Design review of a nanobody against a bacterial polyketide cyclase

The target is a bacterial polyketide cyclase: MNDIISANKAIVRDFLETAINQGNFDGAAIHFGPRYVQHNPMIGDGVEGIRKHLSELRRQFPELKAEVKRIAADGDLVVAHVHARRSPADPGLAIVDIFRLEDGKLVEHWEVRQSVPDAAVHGNGMF

The starting nanobody, numbered sequentially rather than by an antibody scheme: QVQLQESGGGLVQPGGSLRLSCAASGTTFYFYAMGWYRQAPGKERELVASITLSGDTKYAESVEGRFTISRDNVKNTLYLQMNSLKPEDTAMYYCRDFETGSWGQGTQVTVSS

Modelled complex:
């Protein structure tokens, strides 16, 4: 139980680091299963969909960084809470990425996003 | 905030062509996916075409083969090339940023016989 959950969380962390922070999609692509079902309506389906999306995103924002703030798992799902910034000066986005894994491979993805605002009603920060 | 400004509308004869532009600017993370909508008098606003950041496109059946959506990601400009225009294409055309749901002010296209 904990071994599979821990392995799945590590796979998601490695995927996000390799694909986004290192800009190395080919190195990250070892994590994809035989298919990859995309639920973000603004990203194309399949491995080629996410490949093209991340490639263009990196071209536009070569300093793009995704920082995992917390990560949890339940069954075959991994949920990562991520602070994404286009550059060091960008307040960025809070992203929740949800991955489903089969046999240690990424096979399905959902995401929810919220802009990091420049004002808040409390002093705790967004993360 | 996101600002969207359409241009390129006008009066054309059936069979003619127009190219619409939408300049996008403002304080958004990035323009992932965008689309063109149109609204004819007395009708609901309808999606005409959409394009993702990486260039994947979709079209309404009524315009497929005649209209081409494209984008310039350096300028953050969205385009709609409209060929073989028909009187049924007469409408106010709006661009939309799908991330924020923001709309432009629209540009009128009138196709008269």
């Amino acid at each position: 139980m904990n071994d599979i959950i821990s392995a799945n969380k590590a796979i998601v962390r490695d995927f996000l680091e390799t694909a986004i922070n290192q800009g190395n999609f080919d190195g990250a692509a070892i994590h994809f299963g035989p298919r990859y079902v995309q639920h973000n309506p603004m990203i194309g389906d399949g491995v080629e969909g996410i490949r093209k999306h991340l490639s263009e995103l990196r071209r536009q924002f070569p300093e793009l960084k995704a920082e995992v703030k917390r990560i949890a798992a339940d069954g075959d799902l991994v949920v990562a809470h991520v602070h994404a910034r286009r550059s060091p000066a960008d307040p960025g986005l809070a992203i929740v990425d949800i991955f489903r894994l089969e046999d240690g491979k990424l096979v399905e993805h959902w995401e929810v996003r919220q802009s990091v605002p420049d004002a808040a009603v409390h002093g705790n920060g967004m993360f | 905030q996101v600002q969207l400004q359409e241009s390129g509308g006008g009066l054309v004869q059936p069979g003619g062509s127009l190219r619409l532009s939408c300049a996008a600017s403002g304080t958004t993370f990035y323009f992932y996916a965008m689309g063109w909508y149109r609204q004819a008098p007395g009708k609901e606003r309808e999606l005409v075409a959409s394009i993702t950041l990486s260039g994947d496109t979709k079209y309404a059946e009524s315009v497929e083969g005649r209209f081409t959506i494209s984008r310039d990601n350096v300028k953050n400009t969205l385009y709609l090339q409209m060929n073989s225009l028909k009187p049924e294409d007469t409408a106010m055309y709006y661009c939309r940023d799908f991330e924020t749901g923001s709309w432009g002010q629209g540009t009128q296209v009138t196709v008269s016989s």

All structures and binding effects here are model predictions, and experiments might show otherwise.

The first mutant, D56T with E99Q, scores below the starting design. In that design, binder Asp56 in CDR2 forms a salt bridge with target Lys52, and binder Glu99 in CDR3 forms one with target Arg113. Both replacements are uncharged, and the mutant cannot be placed reliably on the target, which suggests that at least one charge pair matters.

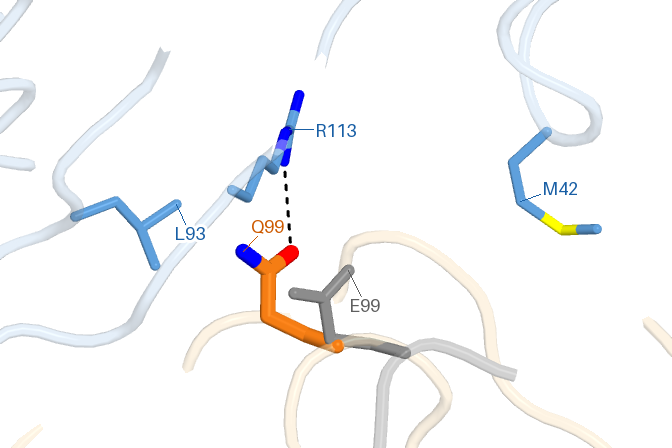
E99Q near target Met42, Leu93 and Arg113, with the old side chain in gray, the new one in orange and target residues in blue. These views use one predicted model apiece and draw its polar contacts as dashes; the description keeps to bonds found in a majority of the models.

Combining Y30F, Y32N and L53P is predicted to be deleterious. Binder Tyr30 originally lies against target Leu57 and Phe61, binder Tyr32 meets target Met42 and His53 while hydrogen bonding to Arg113, and binder Leu53 covers target Glu56 and Leu57. No dependable pose emerges. Asparagine offers less nonpolar surface and proline may distort CDR2, but their effects cannot be separated.

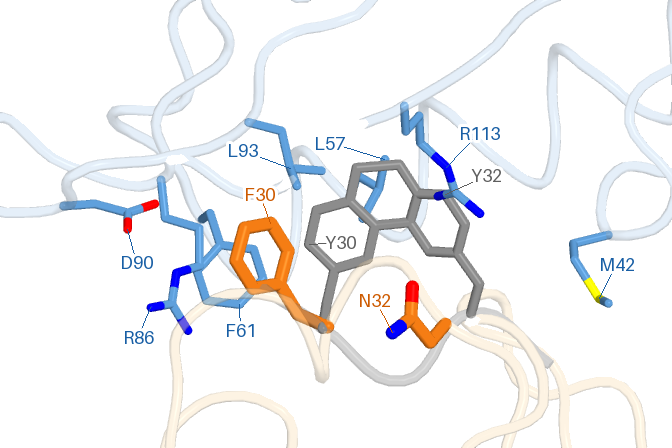
Y30F and Y32N among target Met42, Leu57, Phe61 and Arg113.

The mutant with Y30W, T52V and L53F scores about level with the start. Binder Trp30 keeps target Leu57 and trades Phe61 for Leu64, Arg86 and Leu93. Binder Val52 sits more fully against target Met42, and binder Phe53 adds target His53, Gln60 and Phe61. The loss of the hydrogen bond from framework Asn73 to target Glu56 may offset this extra packing. The changes are not kept.

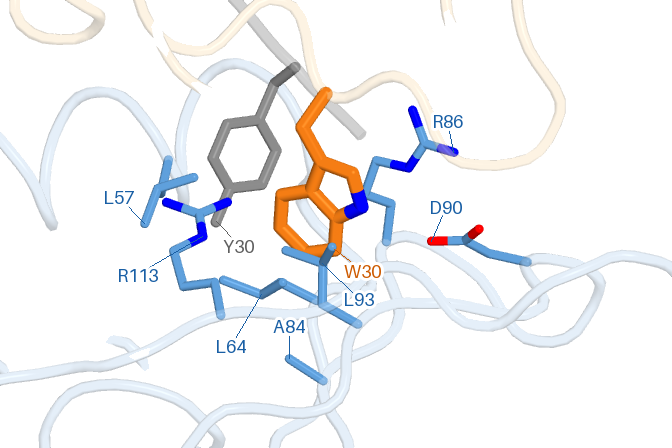
Y30W with target Leu57, Leu64, Ala84, Arg86 and Leu93.

F29H with F98L is predicted to be neutral, so the start remains the running best. Binder Phe29 rests on target Ala84, Arg85, Arg86, Gly92 and Leu93, whereas His29 only grazes Arg86. Meanwhile binder Leu98 makes fuller contact with target Met42, and binder Tyr30 reaches target Leu93. The ring at position 29 appears replaceable despite its broad contact, perhaps because other residues compensate.

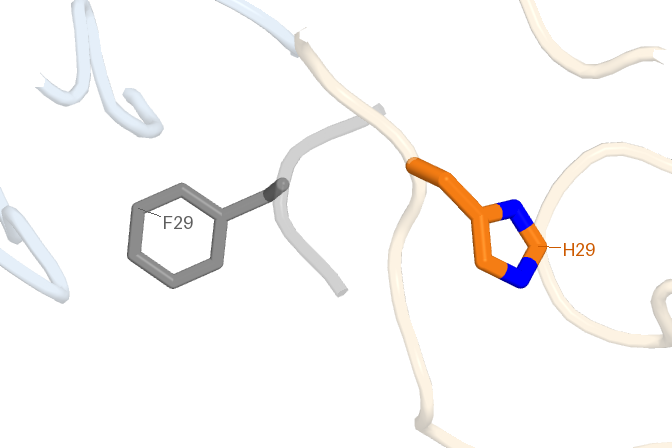
F29H, with the old binder laid onto the new pose and no target residue near enough to draw.

Pairing Y30W with E99W scores below the running best and leaves the binding pose uncertain. Binder position 30, beside target Leu57 and Phe61, grows larger, and binder position 99 loses the carboxylate that pairs with target Arg113. Since Trp30 is tolerated in an earlier combination, the bulky, uncharged Trp99 is the likelier cause.

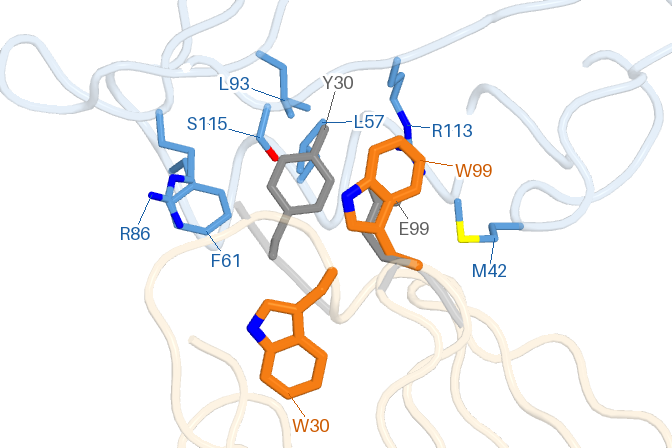
Y30W and E99W laid onto the earlier design's pose, near target Met42, Leu57, Arg86 and Arg113.

Together, A33S, L53I and D56T are predicted to be deleterious. They alter the binder's contacts with target Met42, with Glu56 and Leu57, and with Lys52, respectively, and no trustworthy complex results. This mutant shares D56T with the first, which points toward the lost salt bridge, though a polar Ser33 or a beta-branched Ile53 in the binder could also contribute.

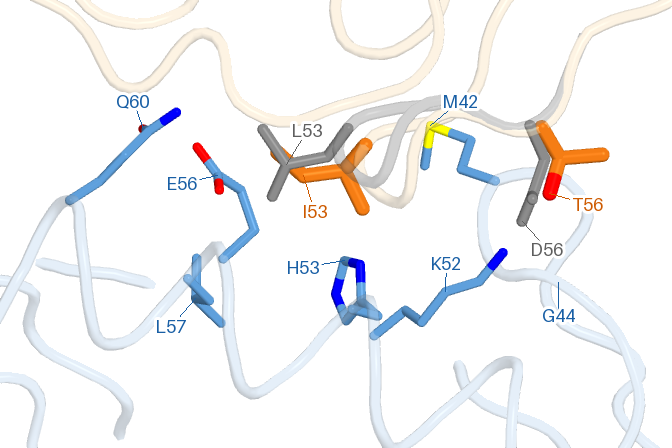
L53I and D56T laid onto the earlier design's pose, beside target Lys52, His53, Glu56 and Leu57.

Y30W with F98Y scores above the start and becomes the running best. Where binder Tyr30 meets target Leu57 and Phe61, Trp30 spans Leu57, Leu64, Ala84, Arg86, Gly92 and Leu93, a largely nonpolar pocket that plausibly suits an indole. Binder Tyr98 settles against target Met42, which Phe98 only brushes. The pose shifts, taking the ring of binder Phe29 off target Arg86 and Leu93, and binder Tyr32 off target Met42. The credit belongs to the pair, and both changes carry forward.

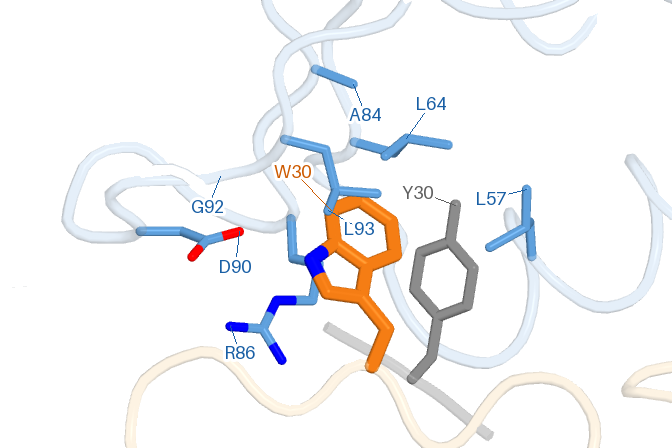
Y30W amid target Leu57, Leu64, Ala84, Arg86, Gly92 and Leu93.

The combination of L53I, S54F and Y98A scores far below the running best. Before the changes, binder Leu53 contacts target His53, Glu56 and Leu57, binder Ser54 adjoins target Lys52, and binder Tyr98 covers target Met42. Without a reliable new pose the cause is uncertain, but a phenyl ring at binder position 54 could crowd the target helix, and Ala98 gives up most of a side chain.

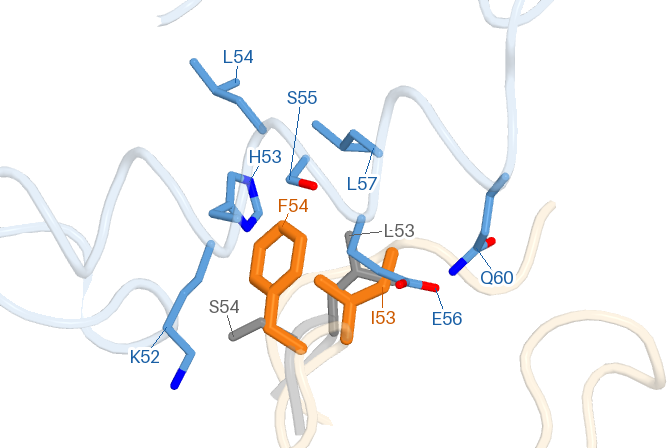
L53I and S54F laid onto the earlier design's pose, along target Lys52, His53, Glu56 and Leu57.

F29S with Y32L is predicted to be strongly beneficial, and both changes join the running best. Binder Phe29 by now offers only a backbone hydrogen bond to target Arg86, so shrinking it to a serine that skims Arg86 probably costs little. Binder Leu32 keeps the tyrosine's contacts with target His53 and Arg113 and recovers Met42. That methionine also gains binder Glu99 as a neighbour while loosening from binder Thr52. Smaller side chains may let CDR1 seat better around Trp30, though neither change is tested alone.

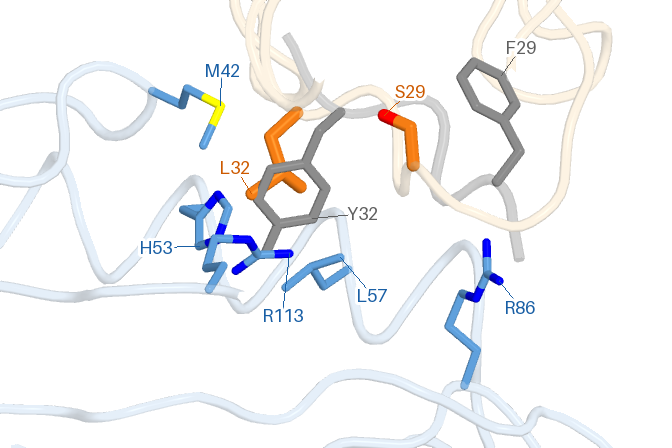
Y32L and F29S with target Met42, His53, Arg86 and Arg113.

With S54K and Y98F, the design scores far below the running best and has no well-defined pose. Binder Ser54 sits against target Lys52, so a lysine there would bring like charges together. Binder position 98, next to target Met42, loses only a hydroxyl and returns to its starting identity, making the lysine the stronger suspect.

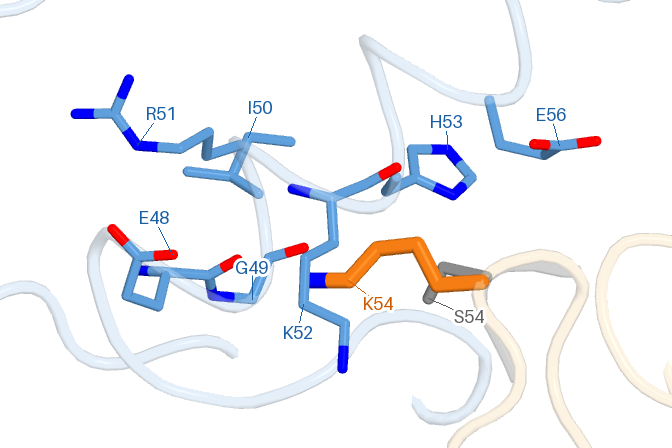
S54K laid onto the earlier design's pose, near target Arg51, Lys52, His53 and Glu56.

The mutant carrying S29A, W30N and Y98W is predicted to be strongly deleterious. Binder Asn30 stays near target Leu57 and hydrogen bonds to Arg86, but gives up Leu64, Ala84, Arg85 and Leu93. Binder Leu32 also parts from target Arg113. Binder Ala29 makes a backbone hydrogen bond to target Arg86, and binder Trp98 still meets target Met42. The new polar bonds apparently cannot make up for a vacated pocket.

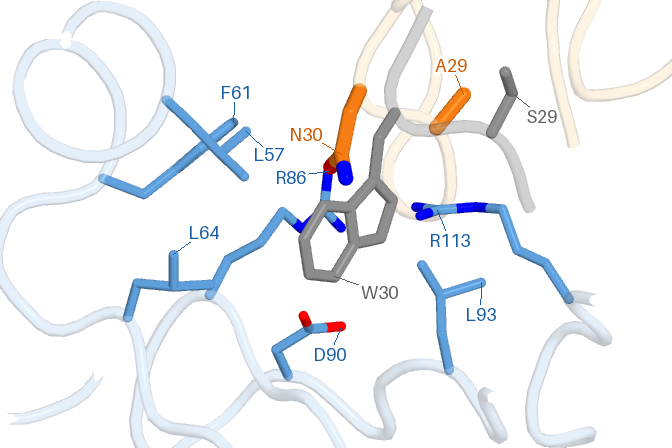
W30N and S29A with target Leu57, Leu64, Arg86 and Leu93.

A33G with T52V is predicted to be neutral and is not carried forward. Without its methyl group, binder position 33 nearly loses target Met42, while binder Val52 engages that methionine more than threonine does. Binder Glu99 also slips away from it. Gains and losses around this flexible side chain seem to cancel.

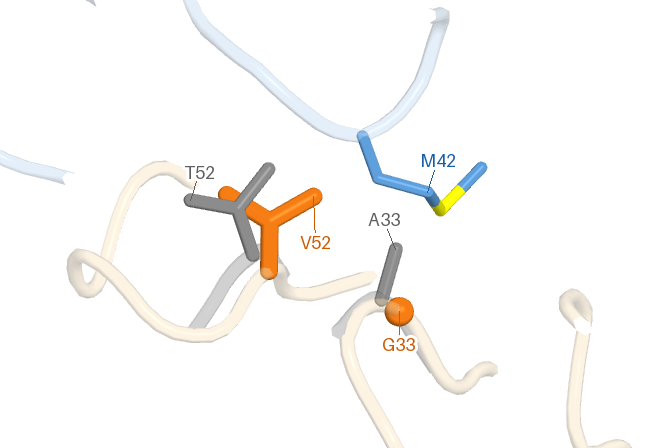
T52V and A33G beside target Met42.

Introducing L32F, L53M and S54R gives a mutant that scores far below the running best, with no credible docked arrangement. Binder Phe32 puts a ring back where leucine fits among target Met42, His53 and Arg113, and binder Met53 alters the contact with target Glu56 and Leu57. Binder Arg54 would bring bulk and positive charge to target Lys52, as the earlier lysine would. Any of these could contribute.

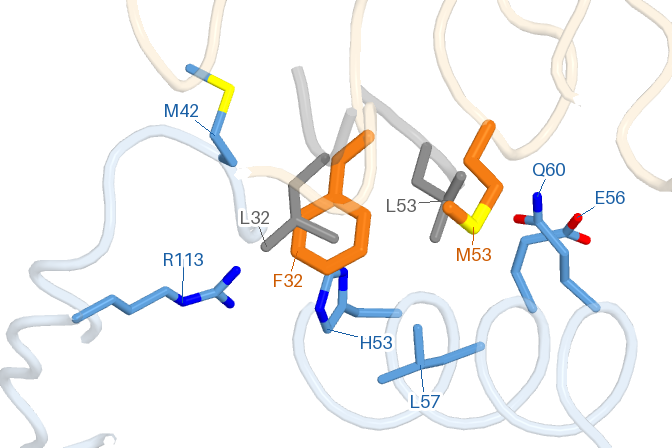
L32F and L53M among target Met42, His53, Glu56, Leu57 and Arg113.

W30E with S54Q is predicted to be strongly deleterious, and its placement on the target is unresolved. Glutamate at binder position 30 would put a charge where the indole lies among target Leu57, Leu64, Ala84 and Leu93, probably at a high cost in desolvation. Binder Gln54 also lengthens the side chain next to target Lys52.

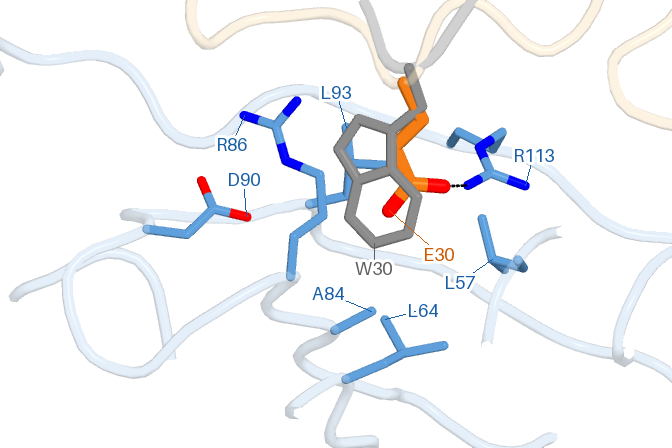
W30E with target Leu57, Leu64, Ala84, Arg86 and Leu93.

The pair T28D and L53K scores far below the running best. Binder Asp28 exchanges threonine's contact with target Ser115 for a salt bridge to Arg86. Binder Lys53 stays against target Glu56 and hydrogen bonds to Gln60, but leaves Leu57, as does binder Trp30. Uncovering that target leucine appears to outweigh the added polar interactions.

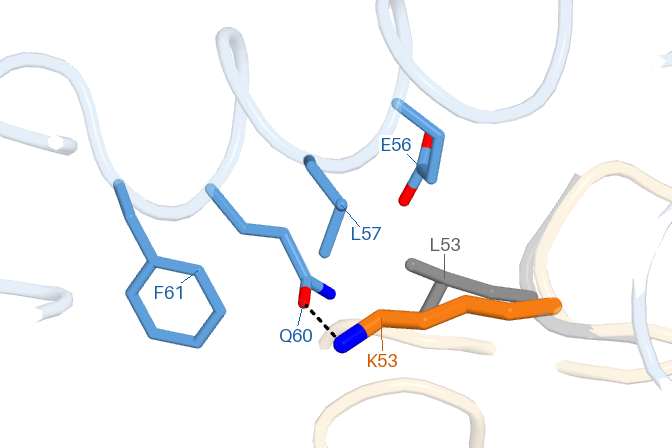
L53K beside target Glu56, Leu57, Gln60 and Phe61.

L32I with L53W is predicted to be strongly deleterious. Binder Trp53 extends beyond target Glu56 and Leu57 to His53, Gln60 and Phe61, yet binder Ile32 holds no consistent contact where leucine meets target Met42, His53 and Arg113. Binder Trp30 loses target Leu57, and binder Thr52 displaces Glu99 at target Met42. The large ring may prop CDR1 away, or isoleucine's branching may fit poorly.

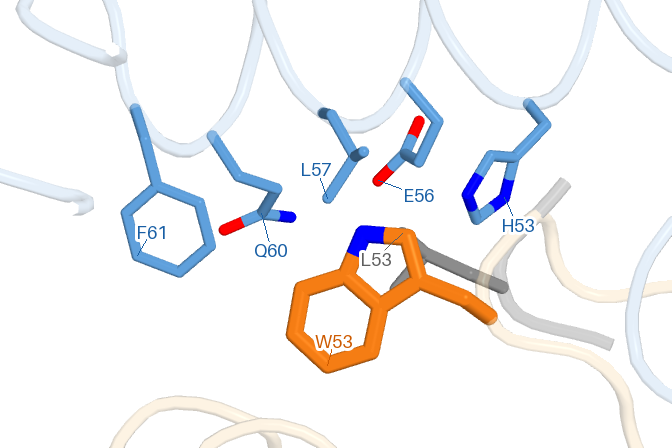
L53W with target His53, Glu56, Leu57, Gln60 and Phe61.

The mutant with S54A, Y98L and G101L scores above the running best and replaces it, with all three changes kept. Binder Ala54 contacts target Lys52 as serine does, binder Leu98 has only a glancing contact with target Met42 where tyrosine has a full one, and binder position 101 has no stable target contact before or after. The contacts do not explain the gain.

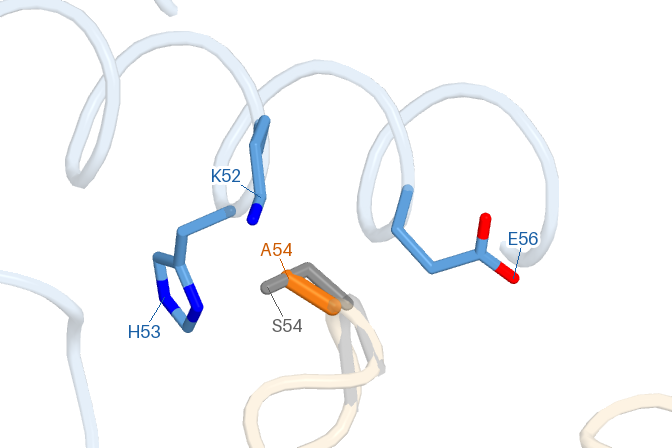
S54A next to target Lys52, His53 and Glu56.

Combining L32M, A33K and L53K is predicted to be strongly deleterious, and no reliable pose is found. Binder Leu32 and Ala33 both adjoin target Met42, and binder Leu53 covers target Glu56 and Leu57. The lysines would bring long, charged side chains to sites held by nonpolar ones, which seems more disruptive than the methionine at binder position 32.

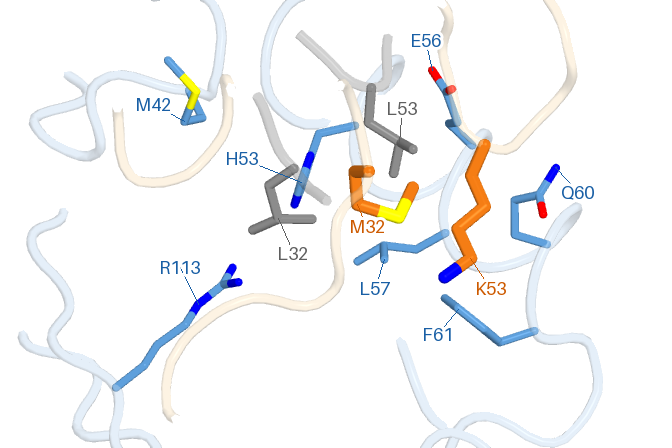
L32M and L53K among target Met42, His53, Glu56, Leu57 and Arg113.

W30Y with L53Q scores far below the running best. Of the tryptophan's target contacts, binder Tyr30 retains only Arg86 and Leu93, with binder Phe31 also reaching the latter. Binder Gln53 keeps target Glu56 and Leu57 and adds hydrogen bonds to His53 and Gln60. However, binder Leu32 leaves target His53, and binder Thr28 and Asn73 lose their hydrogen bonds to target Ser115 and Glu56, respectively. A partly filled pocket and a loosened rim are a plausible explanation.

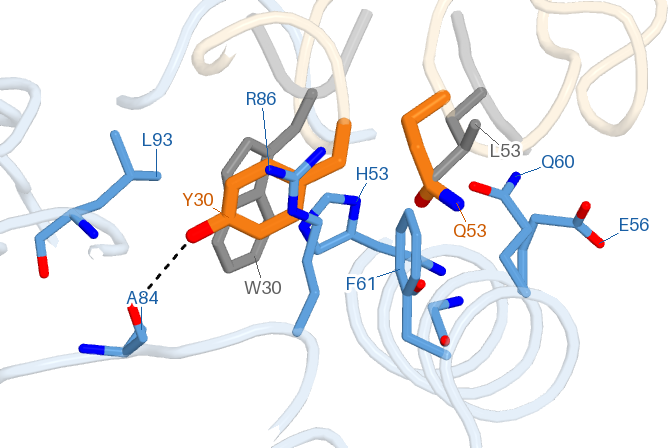
W30Y and L53Q with target His53, Glu56, Leu57, Gln60, Arg86 and Leu93.

The overall best design carries F29S, Y30W, Y32L, S54A, F98L and G101L. It scores far above the start, and its interface is predicted with confidence.

Its sequence is: QVQLQESGGGLVQPGGSLRLSCAASGTTSWFLAMGWYRQAPGKERELVASITLAGDTKYAESVEGRFTISRDNVKNTLYLQMNSLKPEDTAMYYCRDLETLSWGQGTQVTVSS

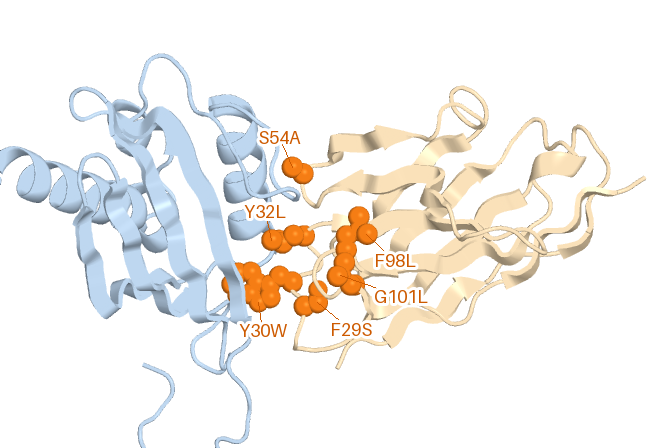
The whole final complex, with the target in pale blue, the binder in pale orange and side chains that differ from the start as orange spheres.

The predictions favor an interface centred on CDR1, with binder Trp30 filling the pocket formed by target Leu57, Leu64, Ala84, Arg85, Arg86 and Leu93. Tryptophan does not help in every combination, but once it is in place, every mutant that replaces it scores far lower. It does best alongside a small Ser29 and a Leu32 that fits among target Met42, His53 and Arg113. The backbone of binder residues 27 to 29 adds hydrogen bonds to target Arg86 and Ser115.

Around that centre, the predictions favor a small binder residue at 33 by target Met42, leucine at 53 over target Glu56 and Leu57, and alanine or serine at 54 by target Lys52. They also favor keeping binder Asp56 and Glu99 opposite target Lys52 and Arg113, and the best design retains the hydrogen bond from framework Asn73 to target Glu56.

They disfavor long or positively charged side chains at binder position 54, lysine at 33 or 53, removal of either acid, and trading nonpolar packing for extra hydrogen bonds. Because every mutant combines changes, each of these preferences is an inference from combinations.